The starting design is a 77-residue helical minibinder, modelled against a ComF family protein from Clostridia.

Target sequence: MVFVNEAWNQTGDIVVYSNYHKYWLDRERKIKNPLFDVYSGKILDLKEGKMSAVQYFYQLLDPEIRRGVTICVVPSSNSEIKESGIGKLGEMLAGNGRKNKVYFLRRNKSIDKLATGGNRSMETHMKSISTVLDMDIDNDIVLLMDDVTTTGNSLYACKEILLQNGAREVEMFALGKAI

Starting binder: MEEYFEEDAEEVLDEGEQRIEEFEENPDYDSEFYEELEDLADRYYYMLDNVYDEDDADRIEKIIERLEELLEKYERQ

Here is the predicted structure of the unmutated complex.
């Protein structure tokens, strides 16, 4: 089990903390999204690596995640990015009684280069992601984290790779679901 | 909330200008590039709603103008 809260362990799918709302319903027509909220703003701060946002999400999540679990994050779809806000959050969570394998998964090719027009299927994601040779995920109970999910394809691809590498259990989690 | 912008404003604005320069120097007009620009623009629109200092607001507006130019280029291709 990854989560302390039993309700979170019963999803059977991607656990999502809340919705992630765009600032604009229509940016060109300047129609604001009335659902845009502080939580969405915190995710934007996290995406830019702001430590106050990392601390904010750490405080929300640390009580909900069991000790001893392994923390992994979905790598950026841009292979040039080596450190991310979600990665900083993962490292902070791992530092409190958990296993740090945050960067076990790496993007070895930018995803748009693998497919015409930037196809983001699970298969395309899996082709662009490799594992770190010096790390072992075997028999680990893994929390796999992403900042925002839309289709879930990147999370499902990463989960499949983790299972293929011997992970015992993988729970998928996103801070926000884009609607 | 206003203390957030006042204490972090210089660093946040410097970082934003750096990010924009990187996009301007190496535009890769794909869907990931557009999503990153969109999120960054959203962040600066949100900051503009909450800023008190007039000079900071002017810098944010300039950042938004540059981001809008990049977004428009992507949308026209």
């Amino acid at each position: 089990m990854v989560f302390v809260n039993e309700a979170w362990n019963q999803t059977g799918d991607i656990v999502v903390y809340s919705n992630y709302h765009k600032y604009w319903l229509d940016r060109e027509r300047k129609i604001k999204n009335p659902l845009f909220d502080v939580y969405s703003g915190k995710i934007l701060d996290l995406k830019e690596g702001k430590m106050s946002a990392v601390q904010y999400f750490y405080q929300l999540l640390d009580p909900e995640i069991r000790r001893g679990v392994t923390i992994c994050v979905v790598p950026s779809s841009n292979s040039e990015i080596k450190e991310s806000g979600i990665g900083k959050l993962g490292e902070m969570l791992a530092g409190n009684g958990r296993k740090n394998k945050v960067y076990f998964l790496r993007r070895n090719k930018s995803i748009d280069k693998l497919a015409t027009g930037g196809n983001r299927s699970m298969e395309t994601h899996m082709k662009s992601i490799s594992t770190v040779l010096d790390m072992d995920i075997d028999n680990d109970i893994v929390l796999l984290m992403d900042d925002v999910t839309t289709t879930g394809n990147s999370l499902y691809a990463c989960k499949e790779i983790l299972l293929q590498n011997g992970a015992r259990e993988v729970e998928m989690f996103a801070l926000g679901k884009a609607i | 909330m206003e203390e957030y912008f006042e204490e972090d404003a210089e660093e946040v604005l410097d970082e934003g200008e750096q990010r924009i320069e990187e996009f301007e120097e190496n535009p890769d007009y794909d869907s990931e590039f557009y999503e990153e620009l969109e999120d960054l623009a959203d962040r600066y629109y949100y900051m503009l709603d909450n800023v008190y200092d007039e000079d900071d607001a002017d810098r944010i507006e300039k950042i938004i103008e540059r981001l809008e130019e990049l977004l428009e280029k992507y949308e026209r291709q």

The binder's second helix makes most of the contacts, running from the target's S77, D112 and R120 across a patch around Y23, F36 and L44. The first helix reaches the target's E48, and the third meets its R27. All structures and outcomes here are computed, and no statement about binding has been checked by experiment. Mutated residues always belong to the binder, and the partners they touch belong to the target.

Trial 1 is Y4→E + D8→S + E32→T + E75→A. Y4 hydrogen-bonds to D45, while D8 has no steady partner. E32 hydrogen-bonds to S77 and pairs with R120, and E75 pairs with R27. The variant ranks far worse than the start, with no reliable pose. Losing salt bridges on separate helices may be the cause.

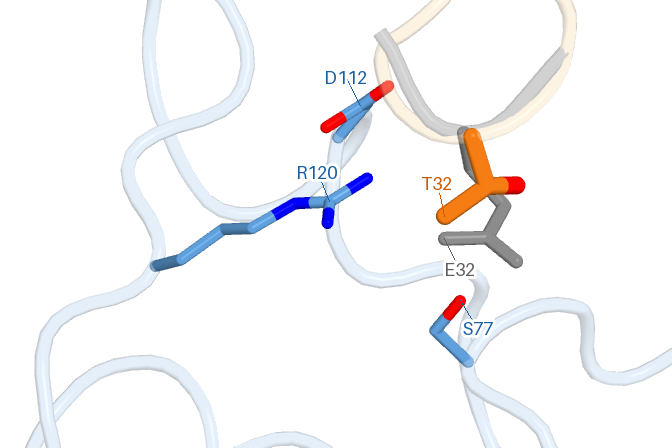
E32→T overlaid on the earlier pose near target S77, D112 and R120, with the old side chain gray, the new one orange and target residues blue. Each close-up shows one of several predicted models, with close polar atoms joined by dashes; the description keeps to bonds found in a majority of the models.

Trial 2 makes R19→K + D42→K + R43→Q + Y46→F. R19 pairs with E48 and R43 with D45, D42 hydrogen-bonds to the backbone of Y23, and Y46 rests on Y23, F36 and G41. The set is predicted to be very harmful, and its placement is uncertain. One suspect is lysine at 42, which cannot accept a hydrogen bond as aspartate can.

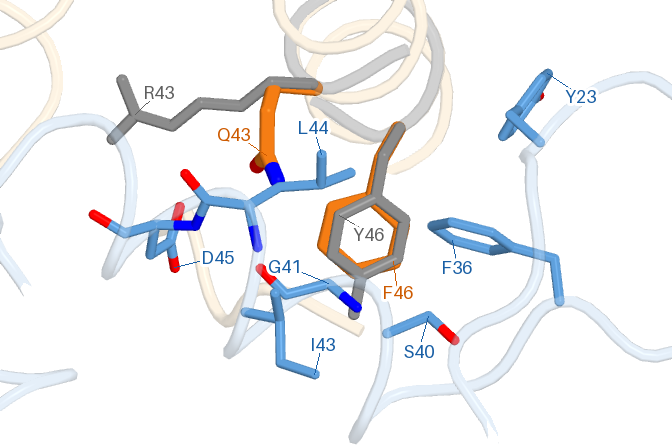
R43→Q and Y46→F overlaid on the earlier pose, with target Y23, F36, L44 and D45.

Trial 3 tries E32→Q + Y45→T, changing the glutamate that holds S77 and R120 and a tyrosine lying against Y23 and W24. It scores far below the start. Q32 still touches S77, but without the hydrogen bond or the R120 salt bridge. T45 keeps its partners, while the binder's E68 loses R27. Weaker polar anchoring and a smaller surface against the target's rings could both contribute.

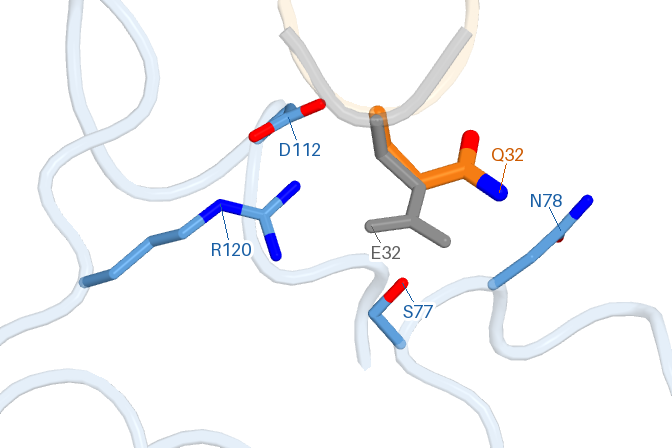
E32→Q beside target S77, N78, D112 and R120.

Trial 4 combines D8→L + R19→Q + E35→M + D42→E. D8 is free, R19 and E35 form salt bridges with E48 and R120, and D42 sits against Y23 and L44. The changes are predicted to impair binding severely, leaving no dependable pose. Neutral side chains cannot keep those bridges, and glutamate may be too long for the backbone bond to Y23.

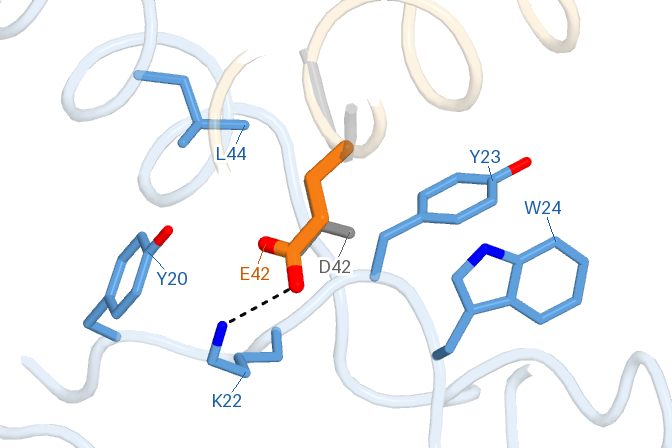
D42→E among target Y20, K22, Y23, W24 and L44.

Trial 5 is S31→E + Y46→W, both on the second helix. S31 hydrogen-bonds to D112 and R120, and Y46 contacts Y23, F36 and G41. The pair ranks better and becomes the running best. E31 only grazes D112, G118 and R120, whereas W46 lies on F36, G41 and D45. The larger ring plausibly covers this patch more fully, and glycine leaves room for it, though neither mutation is tested alone. Nearby, the binder's E32 now engages S77, N78 and D112.

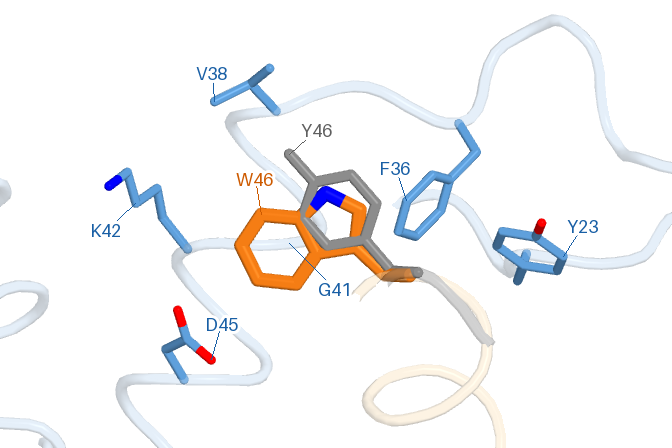
Y46→W with target Y23, F36, G41 and D45.

Trial 6 adds E31→D + F33→K + L40→A + R43→N to that design. E31 and F33 make little or no contact, L40 leans on E48, and R43 spans L44 and E48 while pairing with D45. The result scores far below the running best and cannot be placed with confidence. Shortening both 40 and 43 probably uncovers the target helix beneath them.

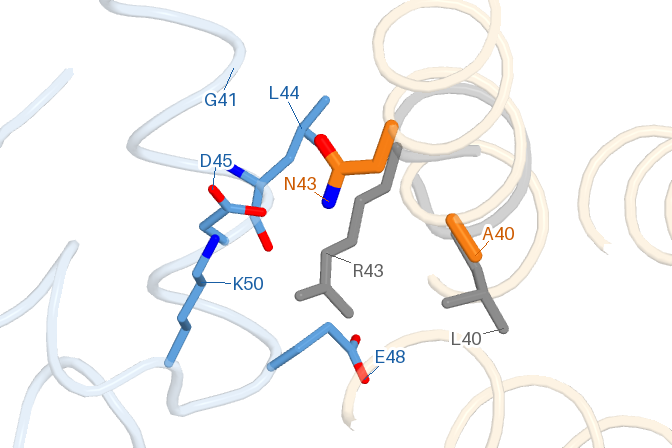
R43→N and L40→A overlaid on the earlier pose, with target L44, D45, E48 and K50.

Trial 7 makes E32→Y + D42→F. E32 hydrogen-bonds to S77 and the backbone of N78, and D42 to the backbone of Y23. The pair is predicted to be very harmful, and no clear pose emerges. Bulky rings seem poor substitutes for carboxylates at such polar sites.

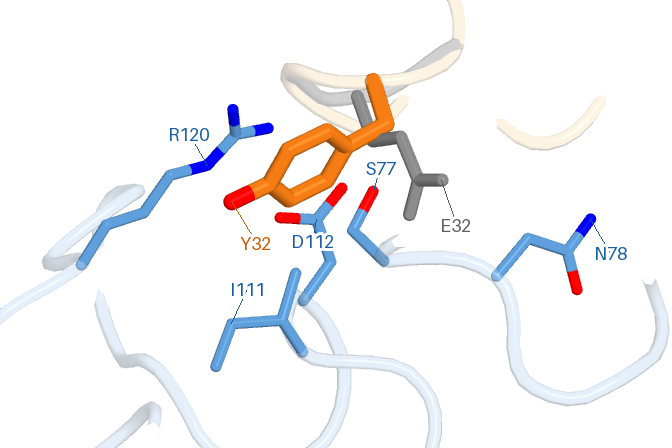
E32→Y overlaid on the earlier pose near target S77, N78 and D112.

Trial 8 tries I20→V + E32→G + L40→K + W46→Y. I20 has no steady partner, E32 holds S77 and N78, L40 touches E48, and W46 covers F36, G41 and D45. This ranks worse than the running best. K40 gains a salt bridge to E48, but the binder's R19 loses its own. G32 hardly reaches the target, and Y46 trades D45 for Y23. The new bridge may merely replace the old one, leaving the other losses unpaid.

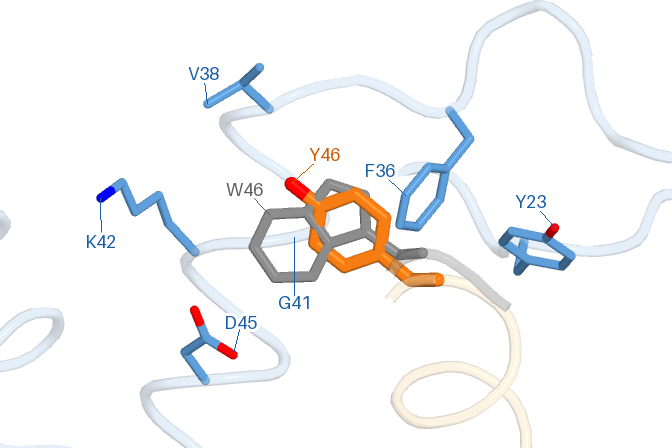
W46→Y with target Y23, F36, G41 and D45.

Trial 9 is M1→Q + D30→L + E32→F + E68→Y. M1 is free, D30 sits against the like-charged D112, E32 bonds to S77 and N78, and E68 pairs with R27 and K30. Together they are predicted to impair binding. L30 leaves the target, and F32 only brushes it. Y68 rests on R27 without a salt bridge, and the binder's L71 and E75 lose that arginine. These losses likely outweigh any relief of repulsion.

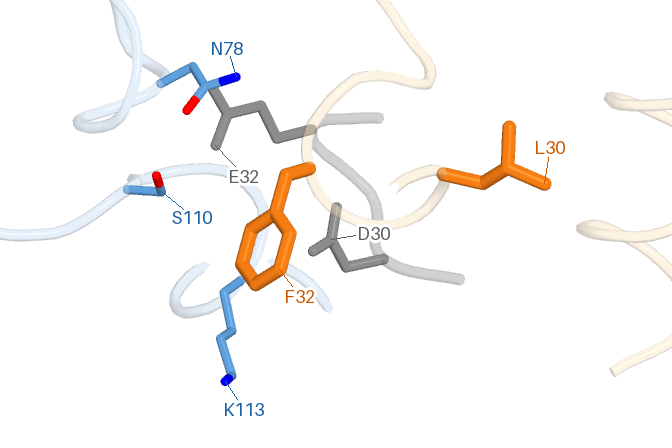
E32→F and D30→L near target N78, S110 and K113, with the old binder laid onto the new pose.

Trial 10 pairs D8→E + E32→S, altering a loop residue without a steady partner and the glutamate at S77 and N78. It scores below the running best. E8 gains a salt bridge to K50, but S32 scarcely touches S77, and the binder's W46 slips off D45. Serine appears too short to keep the glutamate's hydrogen bonds.

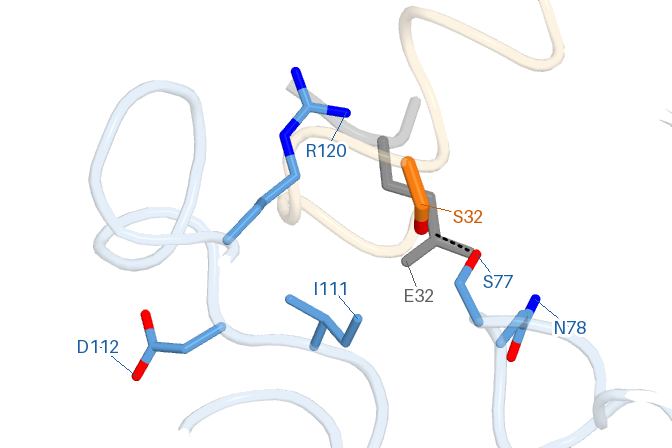
E32→S beside target S77, N78 and D112.

Trial 11 makes E32→S + R43→F. E32 again starts on S77 and N78, while R43 lies across L44 and E48 and pairs with D45. The variant ranks far worse, with no trustworthy pose. Giving up both polar anchors together may be too much, which says little about phenylalanine alone.

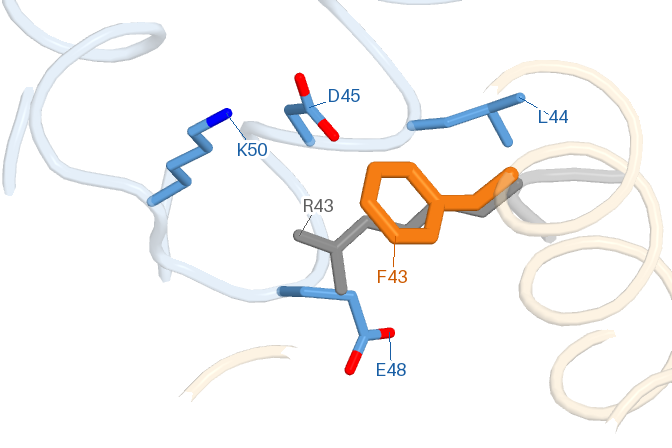
R43→F overlaid on the earlier pose, with target L44, D45, E48 and K50.

Trial 12 is D39→T + A41→V + R43→F + Y52→D. D39 hydrogen-bonds to Y20, touches L44 and pairs with K47, and R43 bridges to D45. Neither A41 nor Y52 has a steady partner. The set is predicted to improve binding and becomes the running best.

The pose shifts. F43 lies on L44, D45, E48 and K50, T39 touches K47, V41 grazes R27, and D52 stays free. The binder's W46 adds V38, L44 and a hydrogen bond to the backbone of G41, while its E32 no longer packs against S77 and its L40 leaves E48. Broader aromatic packing seems to repay the lost salt bridges. Since R43→F also appears in trial 11, its value probably depends on the accompanying residues.

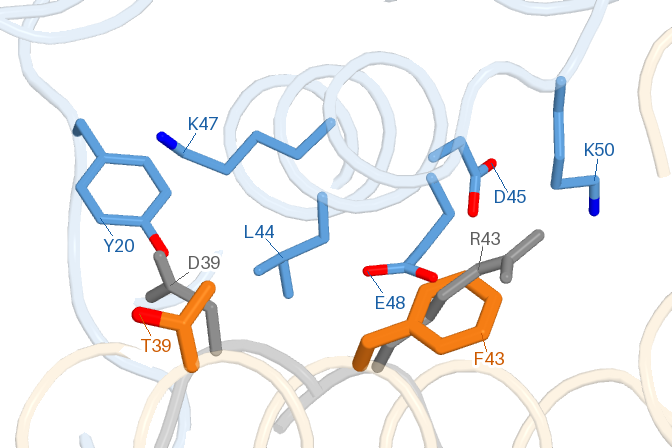
R43→F and D39→T with target Y20, L44, D45, K47, E48 and K50.

Trial 13 applies Y4→L + E7→L + R19→Q + E38→R to the new running best. Y4 and E7 have no steady contacts, R19 pairs with E48, and E38 just reaches K22. The combination is predicted to be very harmful, and the pose becomes uncertain. It removes the E48 bridge and puts a positive charge near a target lysine, either of which could matter.

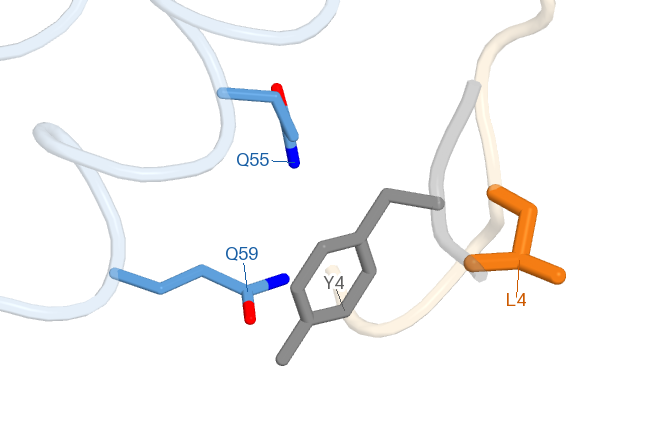
Y4→L overlaid on the earlier pose near target Q55 and Q59.

Trial 14 tries E3→K + V12→A, in the opening loop and first helix, where neither residue steadily touches the target. It ranks about the same, so the running best stays. A12 brushes K50 and the binder's D8 picks up K50 and S52, while its T39 loses K47 and its F43 loses K50. The gains and losses may cancel.

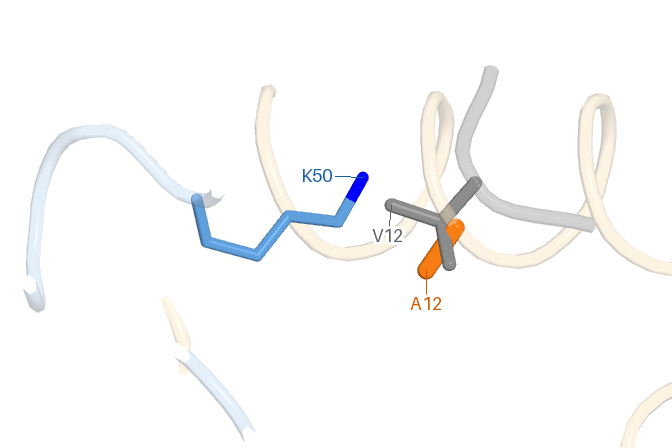
V12→A near target K50.

Trial 15 combines Y4→L + E35→H + E68→V + L71→R. Y4 is free, E35 pairs with R120, E68 pairs with R27, and L71 lightly touches R27. It scores far below the running best and has no settled pose. Both target arginines lose an acidic partner, and R71 may also repel R27.

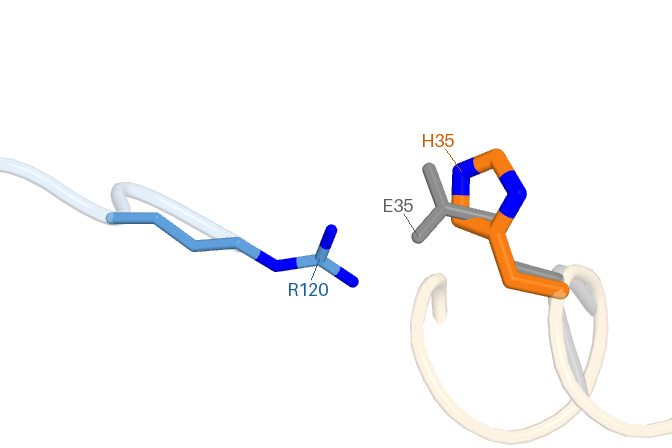
E35→H overlaid on the earlier pose beside target R120.

The best design overall comes from trial 12, carrying S31→E + Y46→W and then D39→T + A41→V + R43→F + Y52→D. It ranks far better than the start, and its interface is predicted with confidence.

Final binder: MEEYFEEDAEEVLDEGEQRIEEFEENPDYDEEFYEELETLVDFYYWMLDNVDDEDDADRIEKIIERLEELLEKYERQ

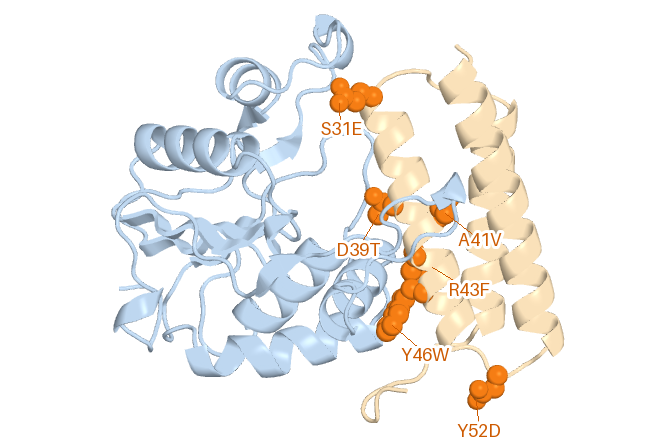
The final complex, with the target pale blue, the binder pale orange and the side chains that differ from the start as orange spheres.

For this target, the predictions favor an aromatic center on the binder's second helix. Tryptophan at 46 covers the target's F36, V38, G41 and L44. Phenylalanine at 43, accompanied by T39, V41 and D52, lies along its L44, D45 and E48, and tyrosine at 45 meets its Y23 and W24. Aspartates at 42 and 49 hydrogen-bond to the target's Y23.

Around that center, the predictions favor complementary charges: arginine at 19 for the target's E48, glutamate at 35 for its R120, and glutamates at 68 and 75 for its R27. They disfavor stripping these charges, shortening 40 and 43 together, or replacing the binder's D42 or E32. Every variant that changes E32 ranks worse, although it is not among the final design's main contacts. Because the mutations always come in groups, these preferences are firmer for combinations than for any single residue.